User: Which surface does this minibinder cover on its target, the PTS lactose/cellobiose transporter subunit IIA from Coriobacteriales?

Target: MTQNEAQAISLEIIANAGDAFSNFYQAIHSAREGNFNEADRLVEEGKKALNEAHNAQTRMLTEEAQGKDVPVGIIVAHSQDHLMSAILFECVAKEFILLYREKFQTAENQVVSKEVTS

Starting binder: SSEEEKEIIRALIETLEEEIEILKDLIKIVEEEFGDEDDPEMLELVKRIFKVLEEAKEPLEELLKEV

Predicted starting complex, target first:
């Protein structure tokens, strides 16, 4: 792998991991507003970005496993850490969406219960 | 080149900073909108990701000085 190829793949990983983070963050805020169809769509967009970042990582890991040089080892390592963090953030986003679904349902049930008992 | 390497390192740092700010916002949201009983494992996961990203930034900042 040439130095230019390693740099390009690292930037591809960073850009796609960032896109995934942004989509998951927007999904959380959509769920916070009660817009769960939009939240689900944004999670799917984030998952697509994660798939692109993973594909880029796989190309890089395959080249390194073949003994080819990578110009800056720490930049490669940090792009991989960044991808892993984005993958974990997907789990966070799904939990937020679940909590907001339950929170909206609980608030509806409490309003109905208070009206019945008062 | 050295300038291209610097620009890659700066891009990594900028992306980390944006994601760190996202995680700070989410921690605040959990503390303000969800009680301690709602999902302590989620808050812990958000804090772990935040710590990983913050710790990743310092070596990149040091590397930028040397490139």

Expert: It covers a long helical face, running from the target's Leu11, Ile14 and Ile74, past His78, His82, Phe21, Tyr25 and Phe89, to Phe96, Leu99, Tyr100 and Arg32. The 67-residue binder lays two helices along this largely hydrophobic strip, with their connecting loop near target Leu99. All structures and binding outcomes here are computed, and none is measured. Each design mutates the baseline, meaning the best binder so far.

User: Is the glutamate 19 to tryptophan design an improvement over the starting binder?

Expert: No, it's a predicted step backward. In the first helix, Glu19 rests against target Phe21 and hydrogen-bonds to His82. Tryptophan touches both and adds target Ala17, Gly18 and Ser85, but loses the hydrogen bond. That polar pairing may be worth more than the wider contact.

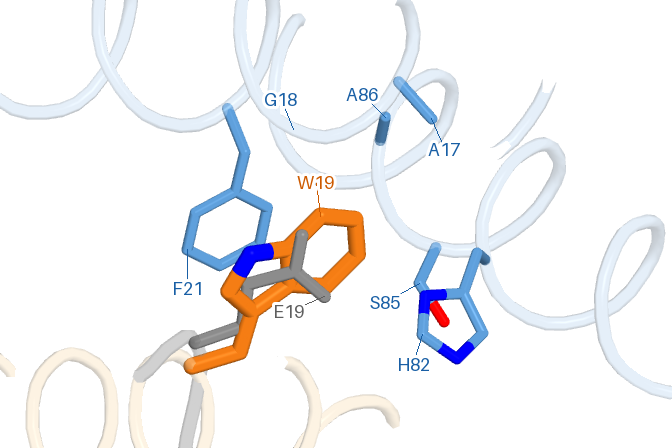
Glutamate 19 to tryptophan, with the old side chain gray, the new one orange, and target residues including Phe21 and His82 blue. Dashes in these pictures mark polar contacts in a single prediction; the text follows the consensus of the predictions, so the two can differ.

User: Tell me what methionine 42 to phenylalanine does to affinity.

Expert: It lowers predicted affinity. Met42, in the second helix, sits against target Glu95, Phe96 and Leu99. The ring adds target Val92, but despite gains elsewhere, binder Val46 loses that same residue and binder Phe34 loses target Phe96. A rigid ring may crowd its neighbours.

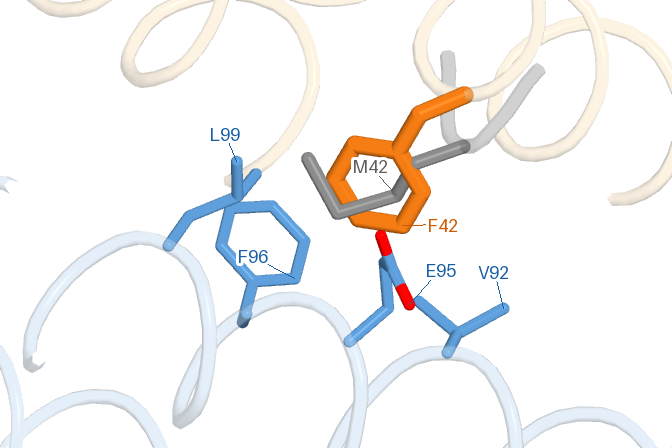
Methionine 42 to phenylalanine beside target Val92, Glu95, Phe96 and Leu99.

User: Is alanine 56 to leucine with leucine 60 to aspartate an upgrade?

Expert: No, it's a predicted downgrade. In the second helix, Ala56 grazes target His78 and Leu60 lies against it. The mutant cannot be placed reliably, so its contacts are unknown. Putting a charge in place of a packed leucine could be costly, but either mutation may be responsible.

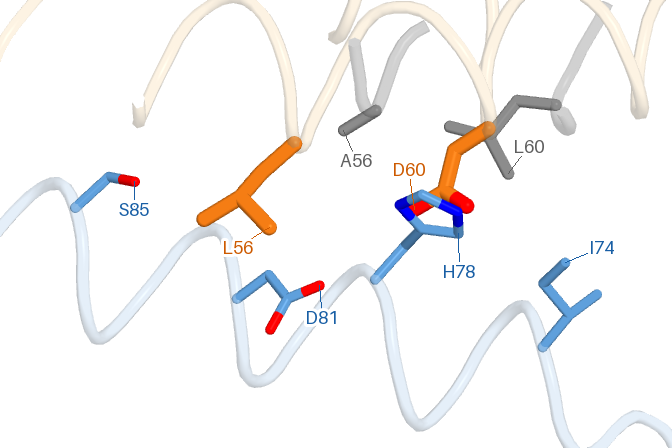
Alanine 56 to leucine and leucine 60 to aspartate, overlaid on the earlier pose near target Ile74, His78, Asp81 and Ser85.

User: Would the aspartate 39 to asparagine design bind less well than the baseline?

Expert: Yes, less well in the prediction. The binder's loop residue Asp39 touches target Leu99 and sits near the similarly charged Glu95. Asparagine removes that repulsion but only brushes Leu99, and binder Glu19 loses its packing against target His82. The lost packing may outweigh the electrostatic relief.

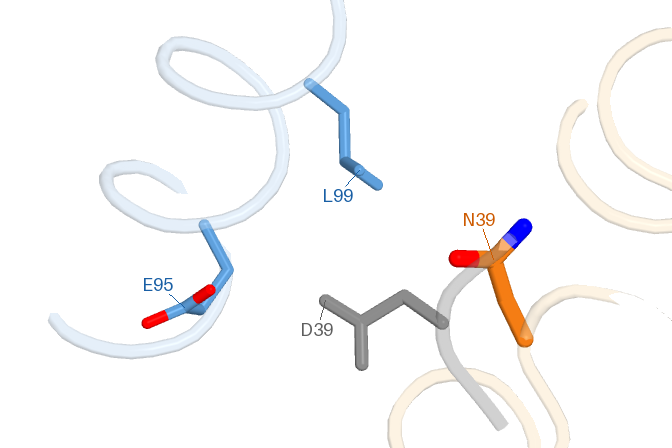
Aspartate 39 to asparagine beside target Glu95 and Leu99.

User: Would leucine 60 to threonine make the binder better?

Expert: Probably not; it is modelled as worse. Leu60 covers target His78, while the threonine design has no dependable bound arrangement. Both designs with a polar residue here fare worse, suggesting that this spot prefers a sizeable hydrophobic side chain.

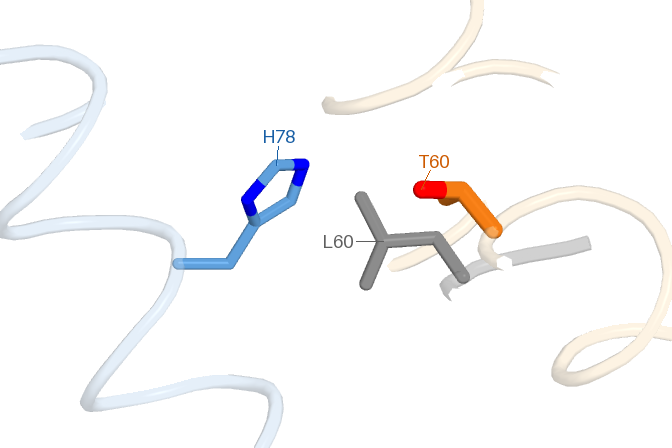
Leucine 60 to threonine beside target His78.

User: Is serine 1 to asparagine with leucine 53 to serine an improvement?

Expert: No, it's a computed step backward. Ser1, at the binder's tip, has no stable target contact, whereas Leu53 in the second helix meets target Ser85. The mutant's placement is uncertain. Losing the leucine's bulk seems the likelier cause, though neither mutation is tested alone.

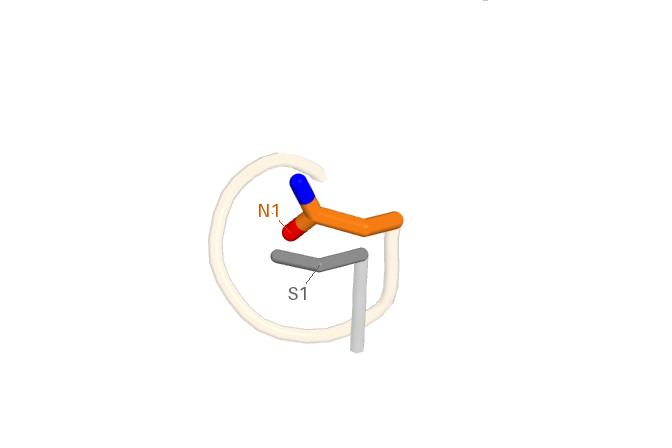
Serine 1 to asparagine, with no target residue near enough to draw.

User: Tell me what glutamate 5 to alanine with alanine 56 to histidine does to affinity.

Expert: The pair lowers predicted affinity. Position 5, in the first helix, skims target Gln7 either way, and also Ile75 as alanine. His56 presses on target His78 and Asp81, and binder Leu12 gains target His82. These added contacts don't explain the decline.

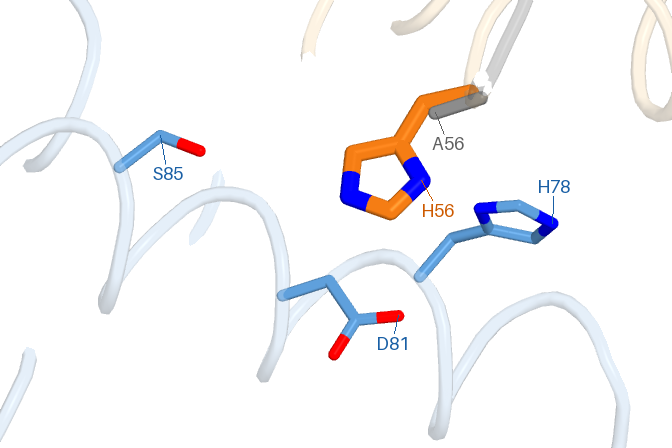
Alanine 56 to histidine beside target His78, Asp81 and Ser85.

User: Is leucine 23 to methionine with proline 59 to tyrosine an upgrade?

Expert: Yes, it's a predicted upgrade, and both mutations enter the baseline. In the first helix, Met23 keeps leucine's contact with target Phe89 and also reaches Phe21. Tyr59 leans on target Ile74, which proline hardly reaches. Flexible methionine suits aromatic surfaces, and removing proline may steady the second helix, but the credit can't be divided.

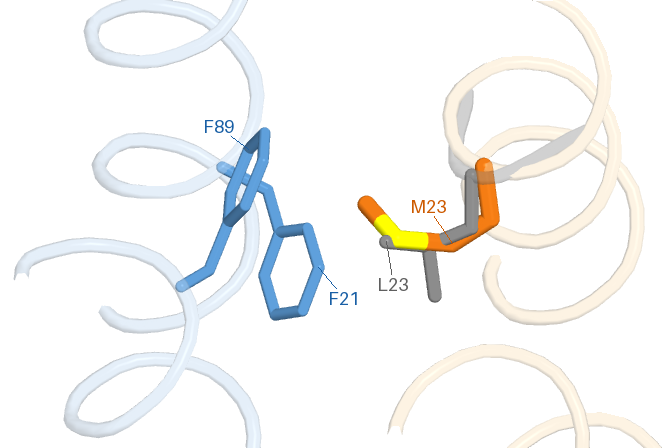
Leucine 23 to methionine beside target Phe21 and Phe89.

User: Would a design with glutamate 33 to tryptophan and phenylalanine 34 to valine bind less well?

Expert: Yes, it is predicted to bind far less well. Glu33, ending the first helix, forms a salt bridge with target Arg32 and a hydrogen bond with Tyr100. The loop's Phe34 nestles against target Phe96, Leu99 and Tyr100. No trustworthy pose emerges for the mutant. Tryptophan lacks the charge and valine the reach, so both may contribute.

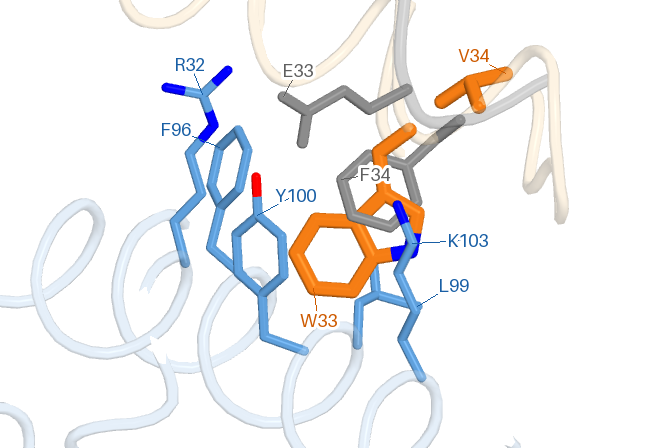
Glutamate 33 to tryptophan and phenylalanine 34 to valine, overlaid on the earlier pose near target Arg32, Phe96, Leu99 and Tyr100.

User: Would methionine 42 to leucine make the binder better?

Expert: Probably, yes; predicted binding improves, and Leu42 joins the baseline. It keeps target Glu95 and Phe96 while trading Leu99 for Val92. Phenylalanine also reaches target Val92, so the advantage may lie in leucine's compact shape, which leaves neighbouring contacts intact.

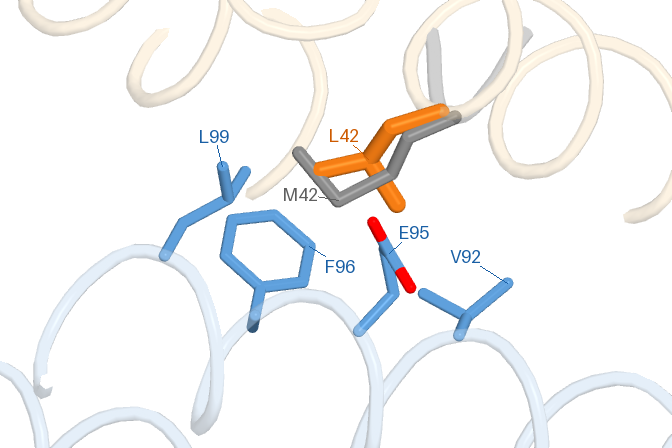
Methionine 42 to leucine beside target Val92, Glu95, Phe96 and Leu99.

User: Is threonine 15 to glutamine with glutamate 21 to aspartate an improvement?

Expert: No, it's predicted to be on par, so the baseline stays. In the first helix, Thr15 only grazes target His82, while the longer glutamine rests on it and hydrogen-bonds to the backbone of target Ile14. Binder position 21 has no lasting target contact either way. The new bond brings no evident net gain in this pair.

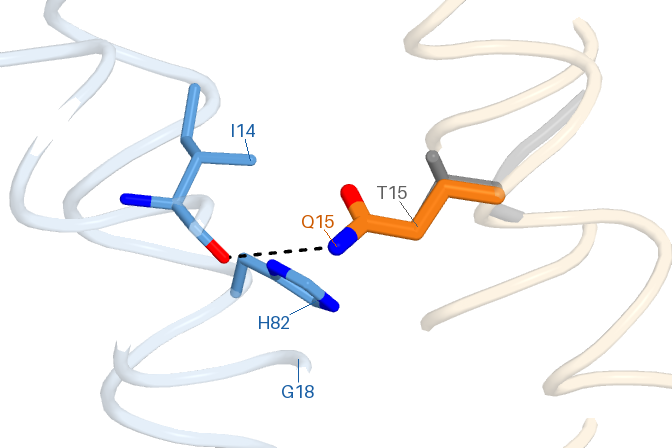
Threonine 15 to glutamine beside target Ile14, Gly18 and His82.

User: Tell me what isoleucine 22 to methionine does to affinity.

Expert: It raises predicted affinity, and Met22 is carried forward. Isoleucine touches target Tyr25 and Phe89, and methionine only Tyr25, so the contacts don't account for the gain. An unbranched side chain may sit more comfortably in the first helix.

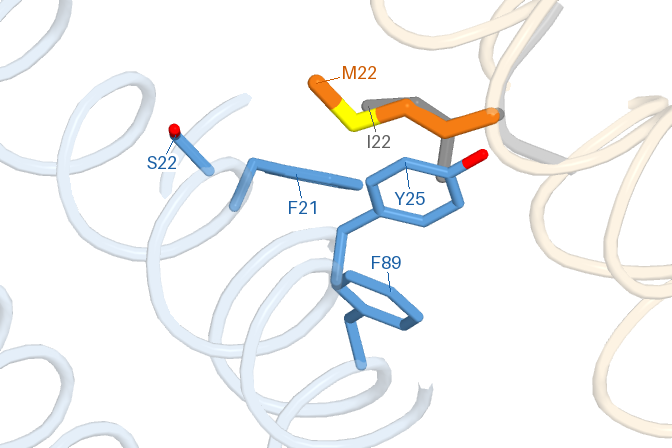
Isoleucine 22 to methionine beside target Phe21, Ser22, Tyr25 and Phe89.

User: Is threonine 15 to glutamine with tyrosine 59 to lysine an upgrade?

Expert: Yes, it's a computed upgrade, and both are kept. Gln15 again swaps a faint touch on target His82 for a hydrogen bond to the Ile14 backbone. Lys59 gives up target Ile74, and binder Leu12 loses target His78. The bond may help, or lysine may suit an exposed position. Glutamine's earlier tie involves a different partner mutation and baseline, so neither effect is isolated.

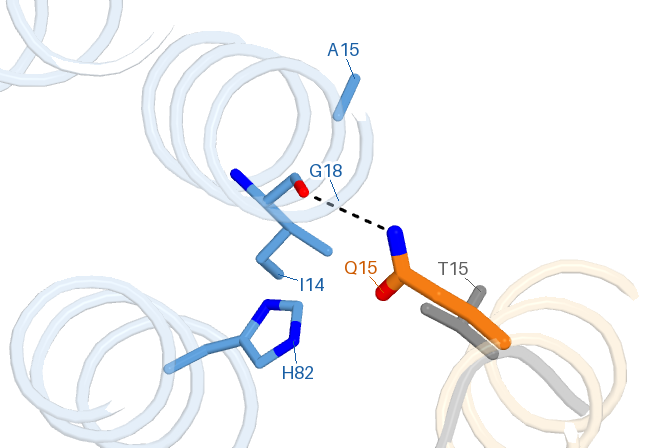
Threonine 15 to glutamine beside target Ile14, Ala15, Gly18 and His82.

User: Would a design with phenylalanine 34 to leucine and arginine 48 to histidine bind less well?

Expert: No, about as well by prediction, and neither is adopted. Leu34 holds target Phe96 and Tyr100 but lets go of Leu99, and binder Glu33 loses its hydrogen bond to target Tyr100. Position 48, in the second helix, just brushes target Leu88 in both forms. Leucine may preserve enough hydrophobic cover for the loop.

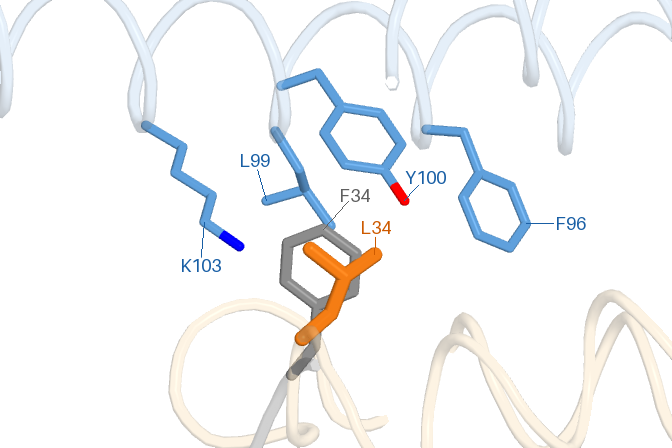
Phenylalanine 34 to leucine beside target Phe96, Leu99, Tyr100 and Lys103.

User: Would methionine 22 to phenylalanine with valine 30 to isoleucine make the binder better?

Expert: Probably not; predicted binding looks unchanged, and the baseline stands. These first-helix positions keep their respective target partners, Tyr25 and Phe96. Binder Val46 shifts from target Phe96 to Val92, and binder Asp39 loses target Leu99. The larger side chains seem to do much the same job.

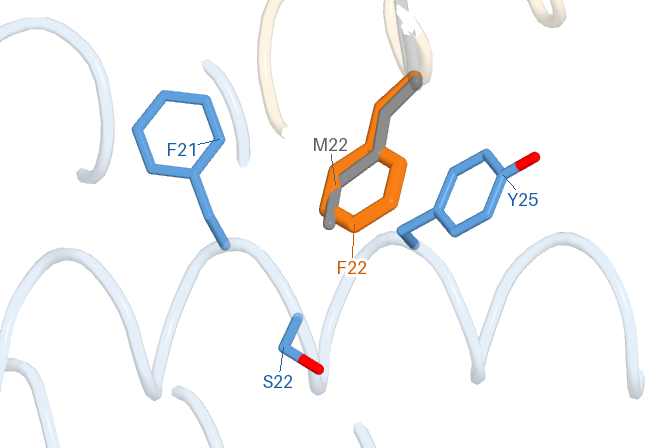
Methionine 22 to phenylalanine beside target Phe21, Ser22 and Tyr25.

User: Is leucine 45 to glutamine an improvement over the baseline?

Expert: No, it's modelled as on par, so leucine stays. Leu45, in the second helix, lies against target Val92, which glutamine scarcely reaches. That contact appears to contribute little.

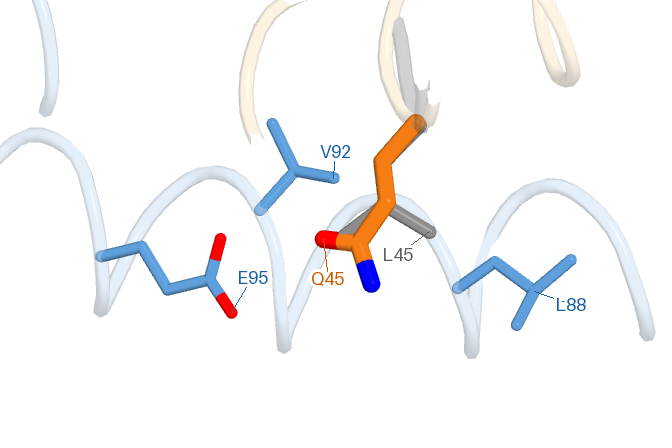
Leucine 45 to glutamine beside target Leu88, Val92 and Glu95.

User: Tell me what leucine 26 to alanine with phenylalanine 34 to leucine does to affinity.

Expert: Together they lower predicted affinity. In the first helix, Leu26 spans target Tyr25, Ile28, Phe89 and Phe96, while alanine retains only Phe96. Binder Ile29 gains that ring as binder Val46 leaves it for target Val92. Leu34 keeps phenylalanine's partners and is tolerated in the earlier pairing, so the gap at position 26 is the likelier cause.

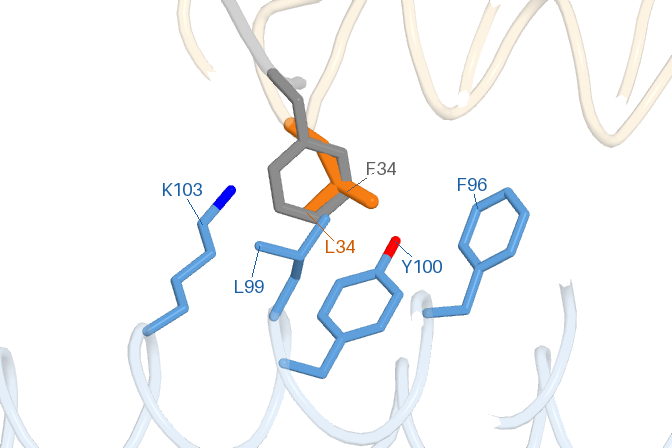
Phenylalanine 34 to leucine near target Phe96, Leu99, Tyr100 and Lys103.

User: Which design is best overall, and what does this target want?

Expert: The best carries threonine 15 to glutamine, isoleucine 22 to methionine, leucine 23 to methionine, methionine 42 to leucine and, by way of tyrosine, proline 59 to lysine. It is predicted to bind far better than the start, with a confidently modelled interface.

Its sequence: SSEEEKEIIRALIEQLEEEIEMMKDLIKIVEEEFGDEDDPELLELVKRIFKVLEEAKEKLEELLKEV

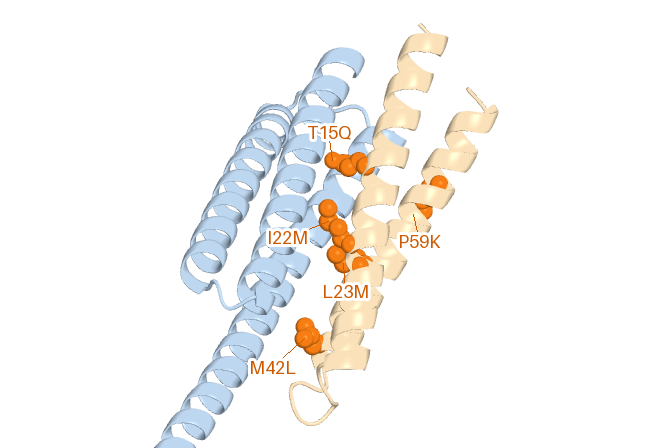
The whole final complex, with the target pale blue, the binder pale orange, and side chains that differ from the start as orange spheres.

The predictions favor well-fitted hydrophobic side chains along the target's aromatic strip. Binder Met22 covers target Tyr25, binder Met23 and Ile49 meet target Phe21 and Phe89, and binder Leu26 bridges to target Phe96. Binder position 42 does best with leucine, and position 34 suits phenylalanine or apparently leucine. Binder Leu60 is worth keeping against target His78, as is probably binder Leu53 against target Phe21.

They also favor polar partners around that strip: binder Glu19 for target His82, binder Asp39 in the loop despite a nearby like charge, and, less certainly, binder Glu33 for target Arg32 and binder Gln15 for the target's Ile14 backbone.

In the binder, they disfavor tryptophan at 19, phenylalanine at 42, small polar residues at 60, probably shrinking 26 or 53, and above all losing the charge at 33 together with the bulk at 34.